# Side-chain changes in a nanobody against an N-acetyltransferase

The target was an N-acetyltransferase from Actinomycetota, possibly a single domain of the protein.

Target sequence: MLDERYRDSRPHDAVWPDAGWPPPGGPWRGTWVELTPAVAADSAELFAATDHDEVWRHTFGRPVDADGWVAVVNAAPAAGRHPWTVRLRRPYAGLSPGTVVGTSSYLEISVHDARLEIGATAYAPAVWGGPVNPETKLLLLTVAFEELRMGRVQLKTDVRNVRSLRAIERLGATPEGVLRRYQRRSDGTVRDTALFSVVAEDWPRVRSGLRRRLAAFG

Starting nanobody, numbered sequentially along the chain: QLQLQESGPGLVKPSETLSLTCTVSGGSVLHPLLLNSWIRQPPGKGLEWIGHIDYSRRTNYNPSLKNRVTISVDTSKNQFSLKLSSVTAADTAVYYCARMSKEMLAIVSRGQGTLVTVSS

Folding the sequences together gives this model.
């Protein structure tokens, strides 16, 4: 049984080339959302979208004011991160087109290993359960696999964050396990972290699933 | 209740080193989930991140300032410090010390700020 779990699925694989970097600057447009690289001018709107208790329930570091988001933008390159501002393109949940509804980022970027992570994600609660997250993921994954030629995109979340776990599972990402005692939470308790991936071979299936989900919102 | 307070000279001559200290009270200067950070606001401009130092004393600096910045921590005094070398008039700004979250890189607390003027 041990050998079956660790069977080499790539015995005759070709050399994988380095990924591209950086991504195109946008805007990247879907039916519901538009992504642009986050800039300091977005900070007041990012604060307004995310200043809700439930956004920060499982994430340490809630900003106390709009200037808190300026630091995200300014520090991101030195920290190896690439944040995106997410705006509505259509009315949704009482919000107008052009409204900033949150952020998501590329992080853990390795051009040589052709992998990155999607994370540091926060959305206004009003848009949870709707088209915002699936279309944001569609746009981010499309660029990662089709423009940058990544071989792997990973996602992680606290095992206590059931909403995030369900969203990642509905994406069609493959569970890779639980990182046991991976980090401390802000209250000092130990966090186990669920790890998922989408690899290049999965992308056509995941893309089709996301497109079907988005078509259902009309 | 955690407080951050900047201290240092308000006037620095061109080509000299700007040196500021942040005193932390109501908690430890090093926290595993936080980055001790320096940020500035030049006149009429937005906030600019200068750099930070983490719990393990690892530093990251704004690439536009990288060759001129040193951030350090003194746990015995519960302080962290900024040195910015070879200053010019472009370095005139209100300087803030701040704590940023490691997870989101967002400012979670900051001091009142101190104006530093670079002038002859």
């Amino acid at each position: 049984m041990l050998d079956e779990r660790y069977r080499d699925s790539r015995p005759h694989d070709a050399v994988w080339p380095d990924a591209g970097w950086p991504p195109p600057g946008g805007p990247w447009r879907g039916t519901w959302v538009e992504l642009t690289p986050a800039v300091a001018a977005d900070s007041a709107e990012l604060f307004a979208a995310t200043d809700h208790d439930e956004v920060w329930r499982h994430t340490f570091g809630r900003p106390v004011d709009a200037d808190g988001w300026v630091a995200v933008v300014n520090a991101a390159p030195a920290a190896g991160r690439h944040p995106w501002t997410v705006r509505l393109r259509r009315p949704y949940a009482g919000l107008s087109p052009g409204t900033v509804v949150g952020t998501s980022s590329y992080l853990e970027i390795s051009v040589h290993d052709a992998r990155l992570e999607i994370g540091a994600t926060a959305y206004a609660p009003a848009v949870w359960g709707g088209p915002v997250n699936p279309e944001t993921k569609l746009l981010l994954l499309t660029v990662a696999f089709e423009e940058l030629r990544m071989g792997r995109v990973q996602l992680k979340t606290d095992v206590r964050n059931v909403r995030s776990l369900r969203a990642i599972e509905r994406l069609g990402a493959t569970p890779e396990g639980v990182l046991r005692r991976y980090q401390r939470r802000s209250d000092g308790t130990v966090r186990d972290t669920a790890l998922f991936s989408v690899v290049a071979e999965d992308w056509p299936r995941v893309r089709s699933g996301l497109r079907r989900r988005l078509a259902a919102f009309g | 209740q955690l407080q951050l307070q900047e201290s240092g000279p308000g006037l620095v001559k061109p080509s000299e080193t700007l040196s500021l200290t942040c005193t932390v009270s109501g908690g430890s200067v090093l926290h595993p989930l936080l980055l001790n950070s320096w940020i500035r606001q030049p006149p009429g401009k937005g906030l600019e991140w200068i750099g930070h130092i983490d719990y393990s004393r690892r530093t990251n600096y704004n690439p536009s300032l990288k060759n001129r910045v040193t951030i350090s921590v003194d746990t015995s005094k519960n302080q962290f410090s900024l040195k910015l070398s070879s200053v010019t008039a472009a370095d005139t700004a209100v300087y803030y010390c701040a704590r940023m979250s490691k997870e989101m890189l967002a400012i979670v607390s900051r001091g009142q700020g101190t104006l530093v003027t670079v002038s002859s």

Every structure and outcome here was predicted by computation, and none was tested in the laboratory.

## M104->F

We begin in the nanobody's CDR3, where M104 lay against W56, T59, W69 and A120 of the target. Modeling suggested that, upon M104->F, the binder gained affinity.

The phenylalanine kept those neighbors and also reached the target's A122. A rigid aromatic ring probably filled this tryptophan-lined space better than a flexible methionine. This variant became the working design.

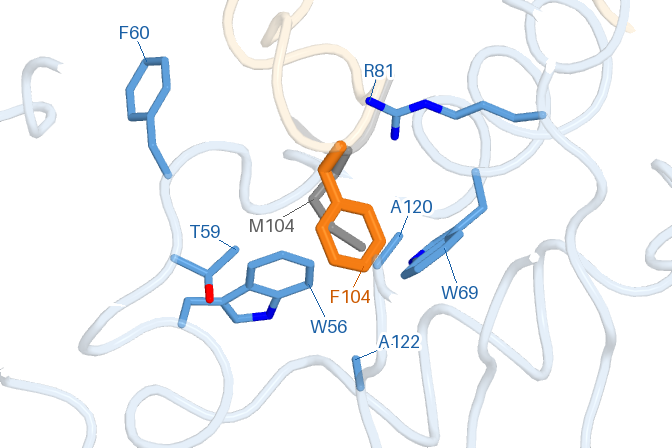
M104->F, with the old side chain in gray, the new one in orange and target residues, including W56, T59, W69, A120 and A122, in blue. Throughout, dashed lines are the polar contacts of just the one model drawn; a bond that most other predictions lack is treated as absent in the text.

## S101->Y

In the same loop, S101 rested on the target's F60 and G61. Relative to the working design, S101->Y was predicted to strongly disfavor complex formation.

The variant could not be placed reliably on the target, so we had no new contacts to read. Serine may have sat too close to the target's loop to leave room for a ring. S101 stayed.

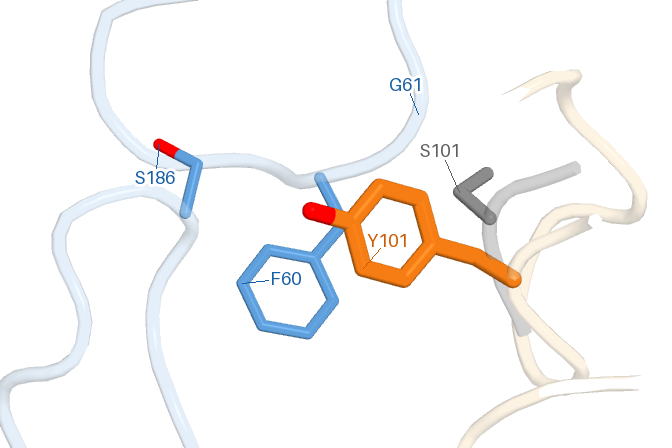
S101->Y beside target residues F60, G61 and S186.

## I107->K

I107, also in CDR3, touched the target's G68 and A71 and shared a backbone-to-backbone hydrogen bond with its V64. Swapped into the working design, I107->K severely impaired predicted binding.

No dependable complex emerged. Glycine and alanine offer a charged group little in return for the water it sheds, so lysine was plausibly a poor match for this face of the target's helix. The change was dropped.

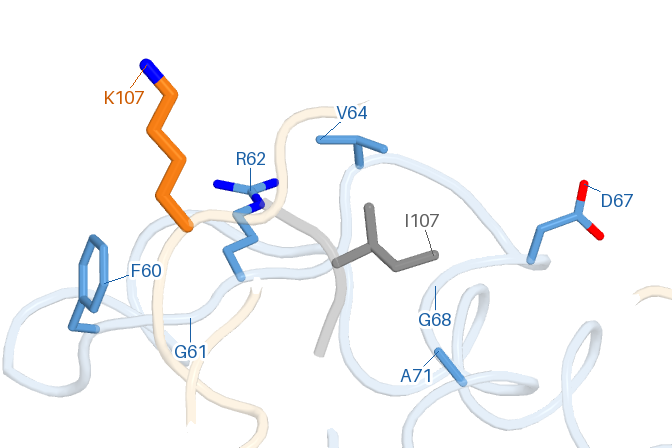
I107->K, laid onto the earlier design's pose, near target residues V64, D67, G68 and A71.

## S101->R

Back at the binder's S101, next to F60 and G61 of the target, this variant carried S101->R. The predicted outcome was a large loss of affinity.

How the variant would sit was unclear. Arginine and tyrosine differ in chemistry but are both much larger than serine, which pointed to crowding as their common problem. The working design kept its serine.

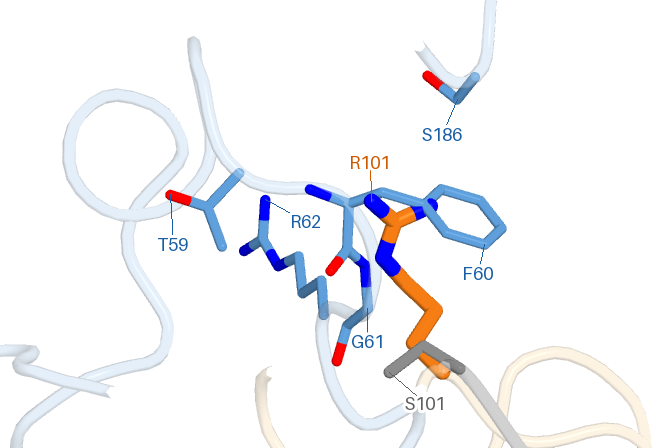
S101->R, superimposed on the earlier design's pose, with target residues T59, F60, G61, R62 and S186.

## N60->L

Over in CDR2, the binder's N60 touched A78 on a target helix. The N60->L variant's computed affinity increased substantially.

Leucine lay against both A78 and A79 of the target. Elsewhere, the binder's framework residue W49 gained a backbone hydrogen bond to the target's N74, while the binder's L105 gave up its contact with A79. The alanine methyl groups likely suited a nonpolar partner better than an amide. N60->L joined M104->F in the working design.

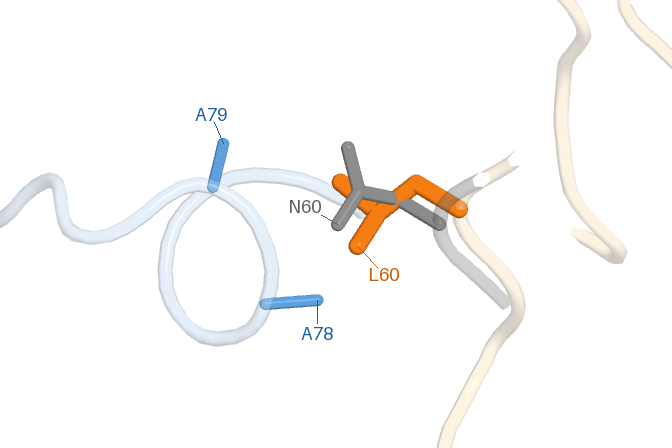
N60->L next to target residues A78 and A79.

## I107->S

The binder's I107 now made main-chain hydrogen bonds with both V64 and G68 of the target, and still rested on G68 and A71. Modeling suggested that I107->S cost the binder affinity.

Serine preserved the hydrogen bonds and the contact with G68, but no longer reached A71. The isoleucine side chain therefore seemed to add nonpolar contact that the backbone alone could not supply. It was retained.

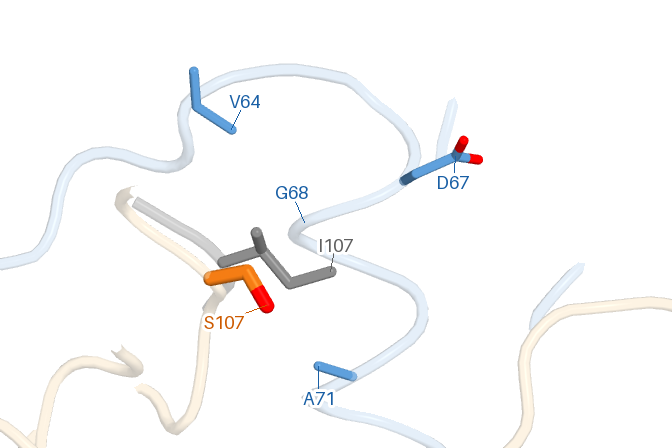
I107->S with target residues V64, D67, G68 and A71.

## L34->T

In CDR1, L34 leaned on the target's F60. Relative to the working design, L34->T was predicted to favor complex formation.

Threonine still touched F60, and the binder's S101 and V108 now met that residue as well. A shorter side chain may have let CDR3 settle more closely around the ring. L34->T was carried forward with N60->L and M104->F.

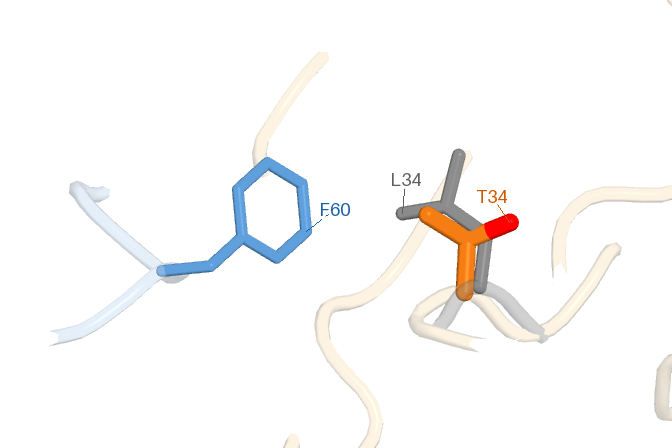
L34->T beside target residue F60.

## L105->K

L105 in CDR3 nestled among the target's V72, A75, A76 and R81, with its backbone hydrogen-bonded to that of V72. Introduced into the working design, L105->K sharply weakened modeled binding.

The prediction gave no trustworthy arrangement of the proteins. Lysine would have brought a positive charge into a mostly nonpolar site bordered by an arginine, a likely mismatch. Leucine remained.

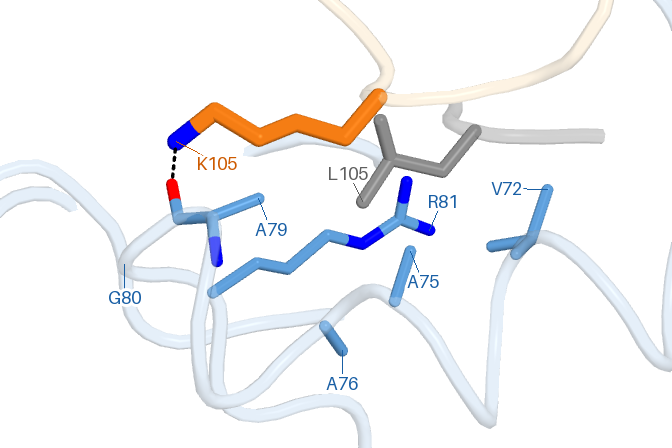
L105->K among target residues V72, A75, A76, A79 and R81.

## L60->Y

We return to CDR2, where L60 covered the target's A78 and A79. For L60->Y, the prediction was a steep fall in affinity.

Tyrosine only grazed A78. The binder's W49 also lost its backbone hydrogen bond to the target's N74, and the binder's M100 came away from the target's A71. With leucine ahead of both asparagine and tyrosine, the site appeared to prefer a nonpolar side chain of moderate size. L60 was kept.

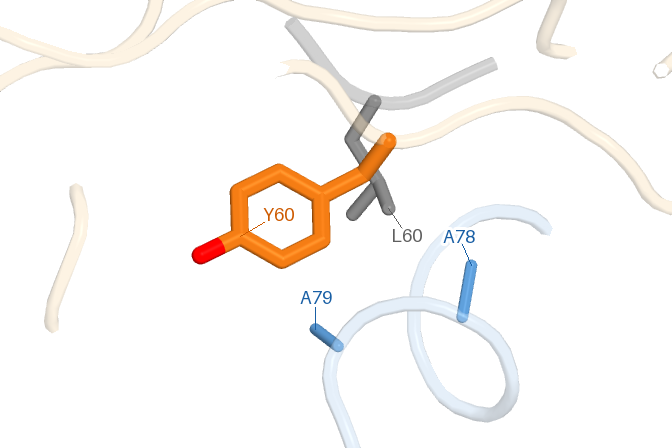
L60->Y with target residues A78 and A79.

## I107->F

The binder's I107 still lay over the target's G68 and A71, with backbone bonds to V64 and G68. The I107->F variant's expected affinity decreased greatly.

Its position on the target was left unresolved. Since phenylalanine is also nonpolar, that property alone did not seem to be enough. The ring may have been too bulky where the backbones ran so close together, and the working design was left as it was.

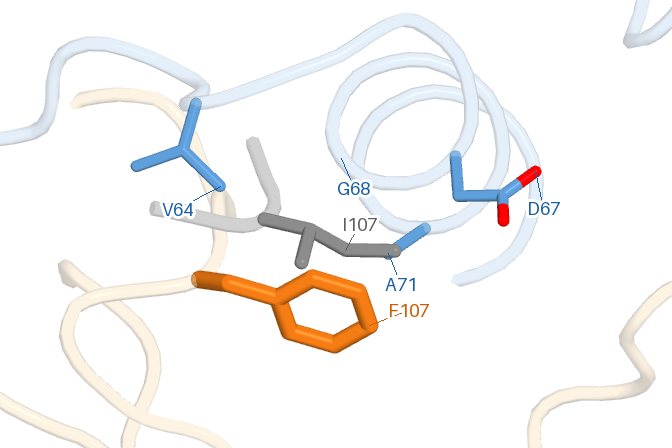
I107->F near target residues V64, D67, G68 and A71.

## S109->L

Toward the end of CDR3, S109 only brushed the target's V64. Modeling suggested that, with S109->L, the binder lost affinity.

Leucine made no more of V64 than serine had. Meanwhile, the binder's M100 and L105 lost side-chain packing against the target's A71 and V72, respectively. The larger residue perhaps nudged the loop out of place while gaining nothing itself, and it was not adopted.

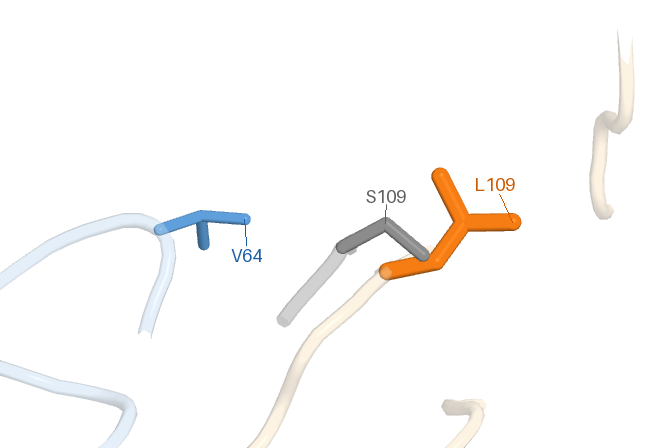
S109->L beside target residue V64.

## A106->R

A106, in the middle of CDR3, sat against the target's P63. Compared with the working design, A106->R was computed to make complex formation far less favorable.

No convincing binding mode was found. Alanine fits where little else can, and a long, charged arginine probably could not be accommodated against the proline. A106 stayed.

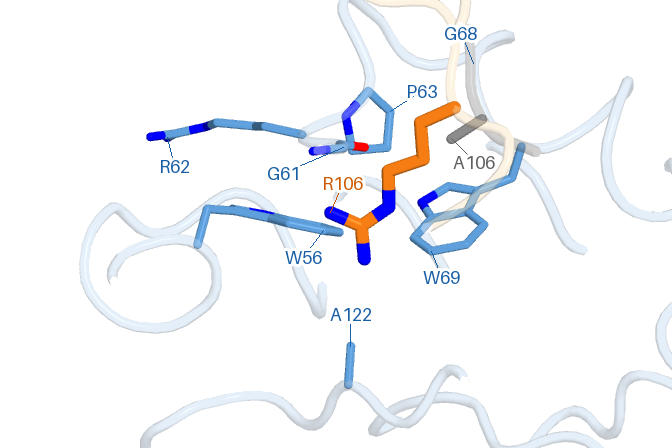
A106->R, overlaid on the earlier design's pose, with target residues including W56, P63, G68 and W69.

## L105->I

Recall that the binder's L105 contacted V72, A75, A76 and R81 of the target. Swapping in its isomer, through L105->I, badly impaired predicted binding.

This variant had no reliable pose to inspect. Isoleucine matches leucine in size but branches nearer the backbone, which may have spoiled the fit or the main-chain hydrogen bond with V72. Shape seemed to matter here along with polarity, and leucine held its place.

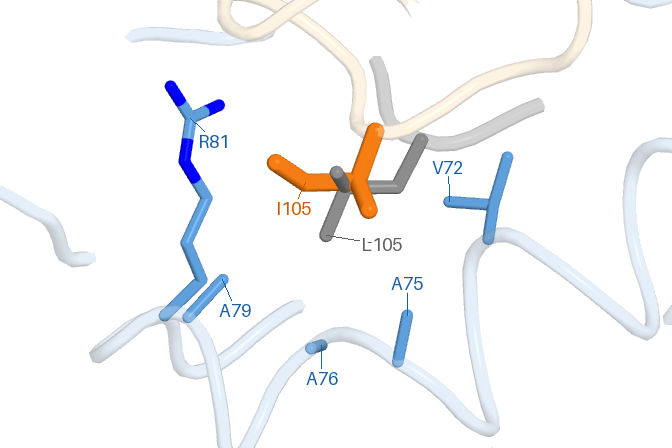
L105->I among target residues V72, A75, A76, A79 and R81.

## L33->F

In CDR1, L33 touched the target's F60, R185 and S186. The predicted result of L33->F was a major loss of affinity.

Phenylalanine kept those partners and added the target's R184, while the binder's M100 lost touch with the target's A71. The ring may have shifted the nanobody, but the contacts did not readily explain so large a drop. The change was set aside.

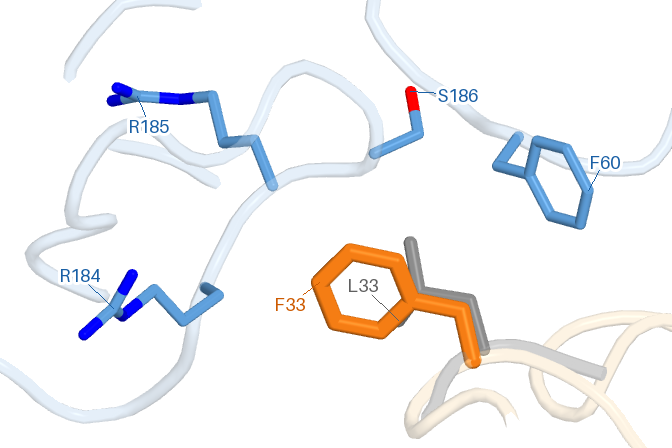
L33->F with target residues F60, R184, R185 and S186.

## L105->S

This change again concerned the binder's L105, seated against the target's V72, A75, A76 and R81. The L105->S variant's modeled affinity fell sharply.

The geometry of the complex was uncertain. Serine presumably left much of the nonpolar patch uncovered. Taken with lysine and isoleucine, it suggested a site matched to leucine in both shape and chemistry. L105 was retained.

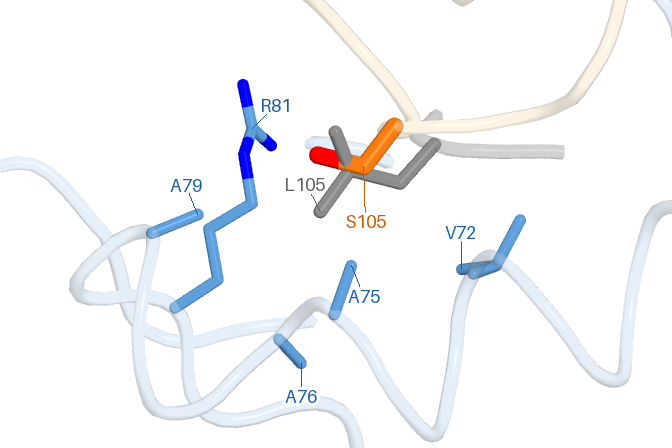
L105->S near target residues V72, A75, A76, A79 and R81.

## E103->Q

E103 in CDR3 was linked to the target's R81 by a backbone hydrogen bond. Modeling suggested that, upon E103->Q, the binder lost much of its affinity.

The variant could not be docked with confidence. Glutamine is nearly the same shape as glutamate, so the missing negative charge was the likely cause. E103 had formed a salt bridge with the target's R191 in the starting design, but that bridge was absent from the working design, leaving this explanation tentative. Glutamate stayed.

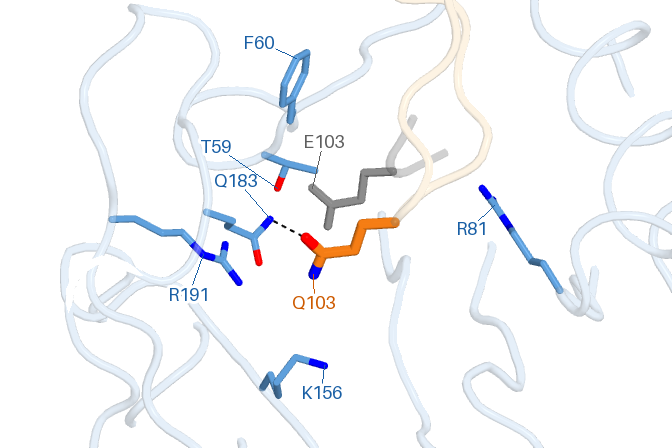
E103->Q with target residues including T59, R81, K156 and R191.

## I107->L

The binder's I107, as we have seen, rested on the target's G68 and A71 and bonded to the backbone at V64 and G68. Relative to the working design, I107->L was predicted to heavily disfavor complex formation.

No well-defined complex resulted. Leucine kept the size and nonpolar character but moved the branch point outward. Since small serine had preserved the pose while lysine, phenylalanine and leucine had not, the space was probably tight and shaped for isoleucine. The change was not kept.

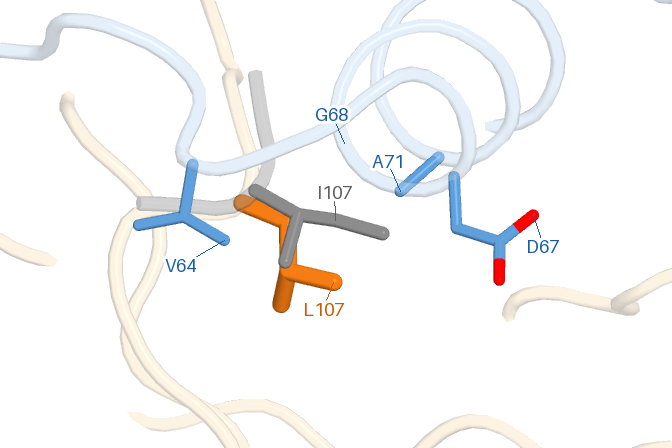
I107->L beside target residues V64, D67, G68 and A71.

## L34->T + N60->L + M104->F

The best design overall carried L34->T + N60->L + M104->F. It was predicted to bind far better than the starting nanobody, and its interface was modeled with confidence.

Final sequence: QLQLQESGPGLVKPSETLSLTCTVSGGSVLHPLTLNSWIRQPPGKGLEWIGHIDYSRRTLYNPSLKNRVTISVDTSKNQFSLKLSSVTAADTAVYYCARMSKEFLAIVSRGQGTLVTVSS

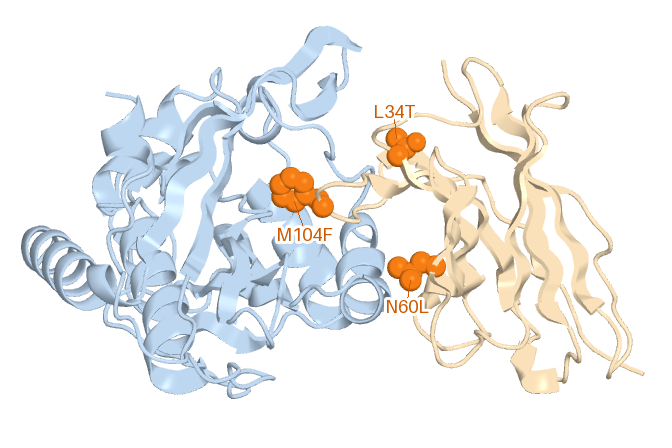
The whole final complex, with the target in pale blue, the binder in pale orange and the side chains from L34->T + N60->L + M104->F as orange spheres.

So what did this target want from a binder? The predictions favored a closely fitted, nonpolar stretch of CDR3. That meant an aromatic F104 against the target's W56 and W69, leucine at 105 on its V72, A75 and A76, and isoleucine at 107 over its G68 and A71, with L105 and I107 also bonding to the target's backbone. Around these, the predictions favored small residues at binder positions 101 and 106, glutamate at 103 and serine at 109.

Outside CDR3, they favored leucine at binder position 60, facing the target's A78 and A79, and leucine at 33 with threonine at 34, beside the target's F60. The framework residues L47, W49 and R110 also met the target, as did M100, K102 and V108 in CDR3, but none of these was varied.

The predictions argued against positive charge at binder positions 101 and 105 through 107, extra bulk at 33, 60, 101, 106, 107 and 109, serine at 105 or 107, and neutralizing E103. At 105 and 107, even exchanging leucine and isoleucine carried a large predicted cost.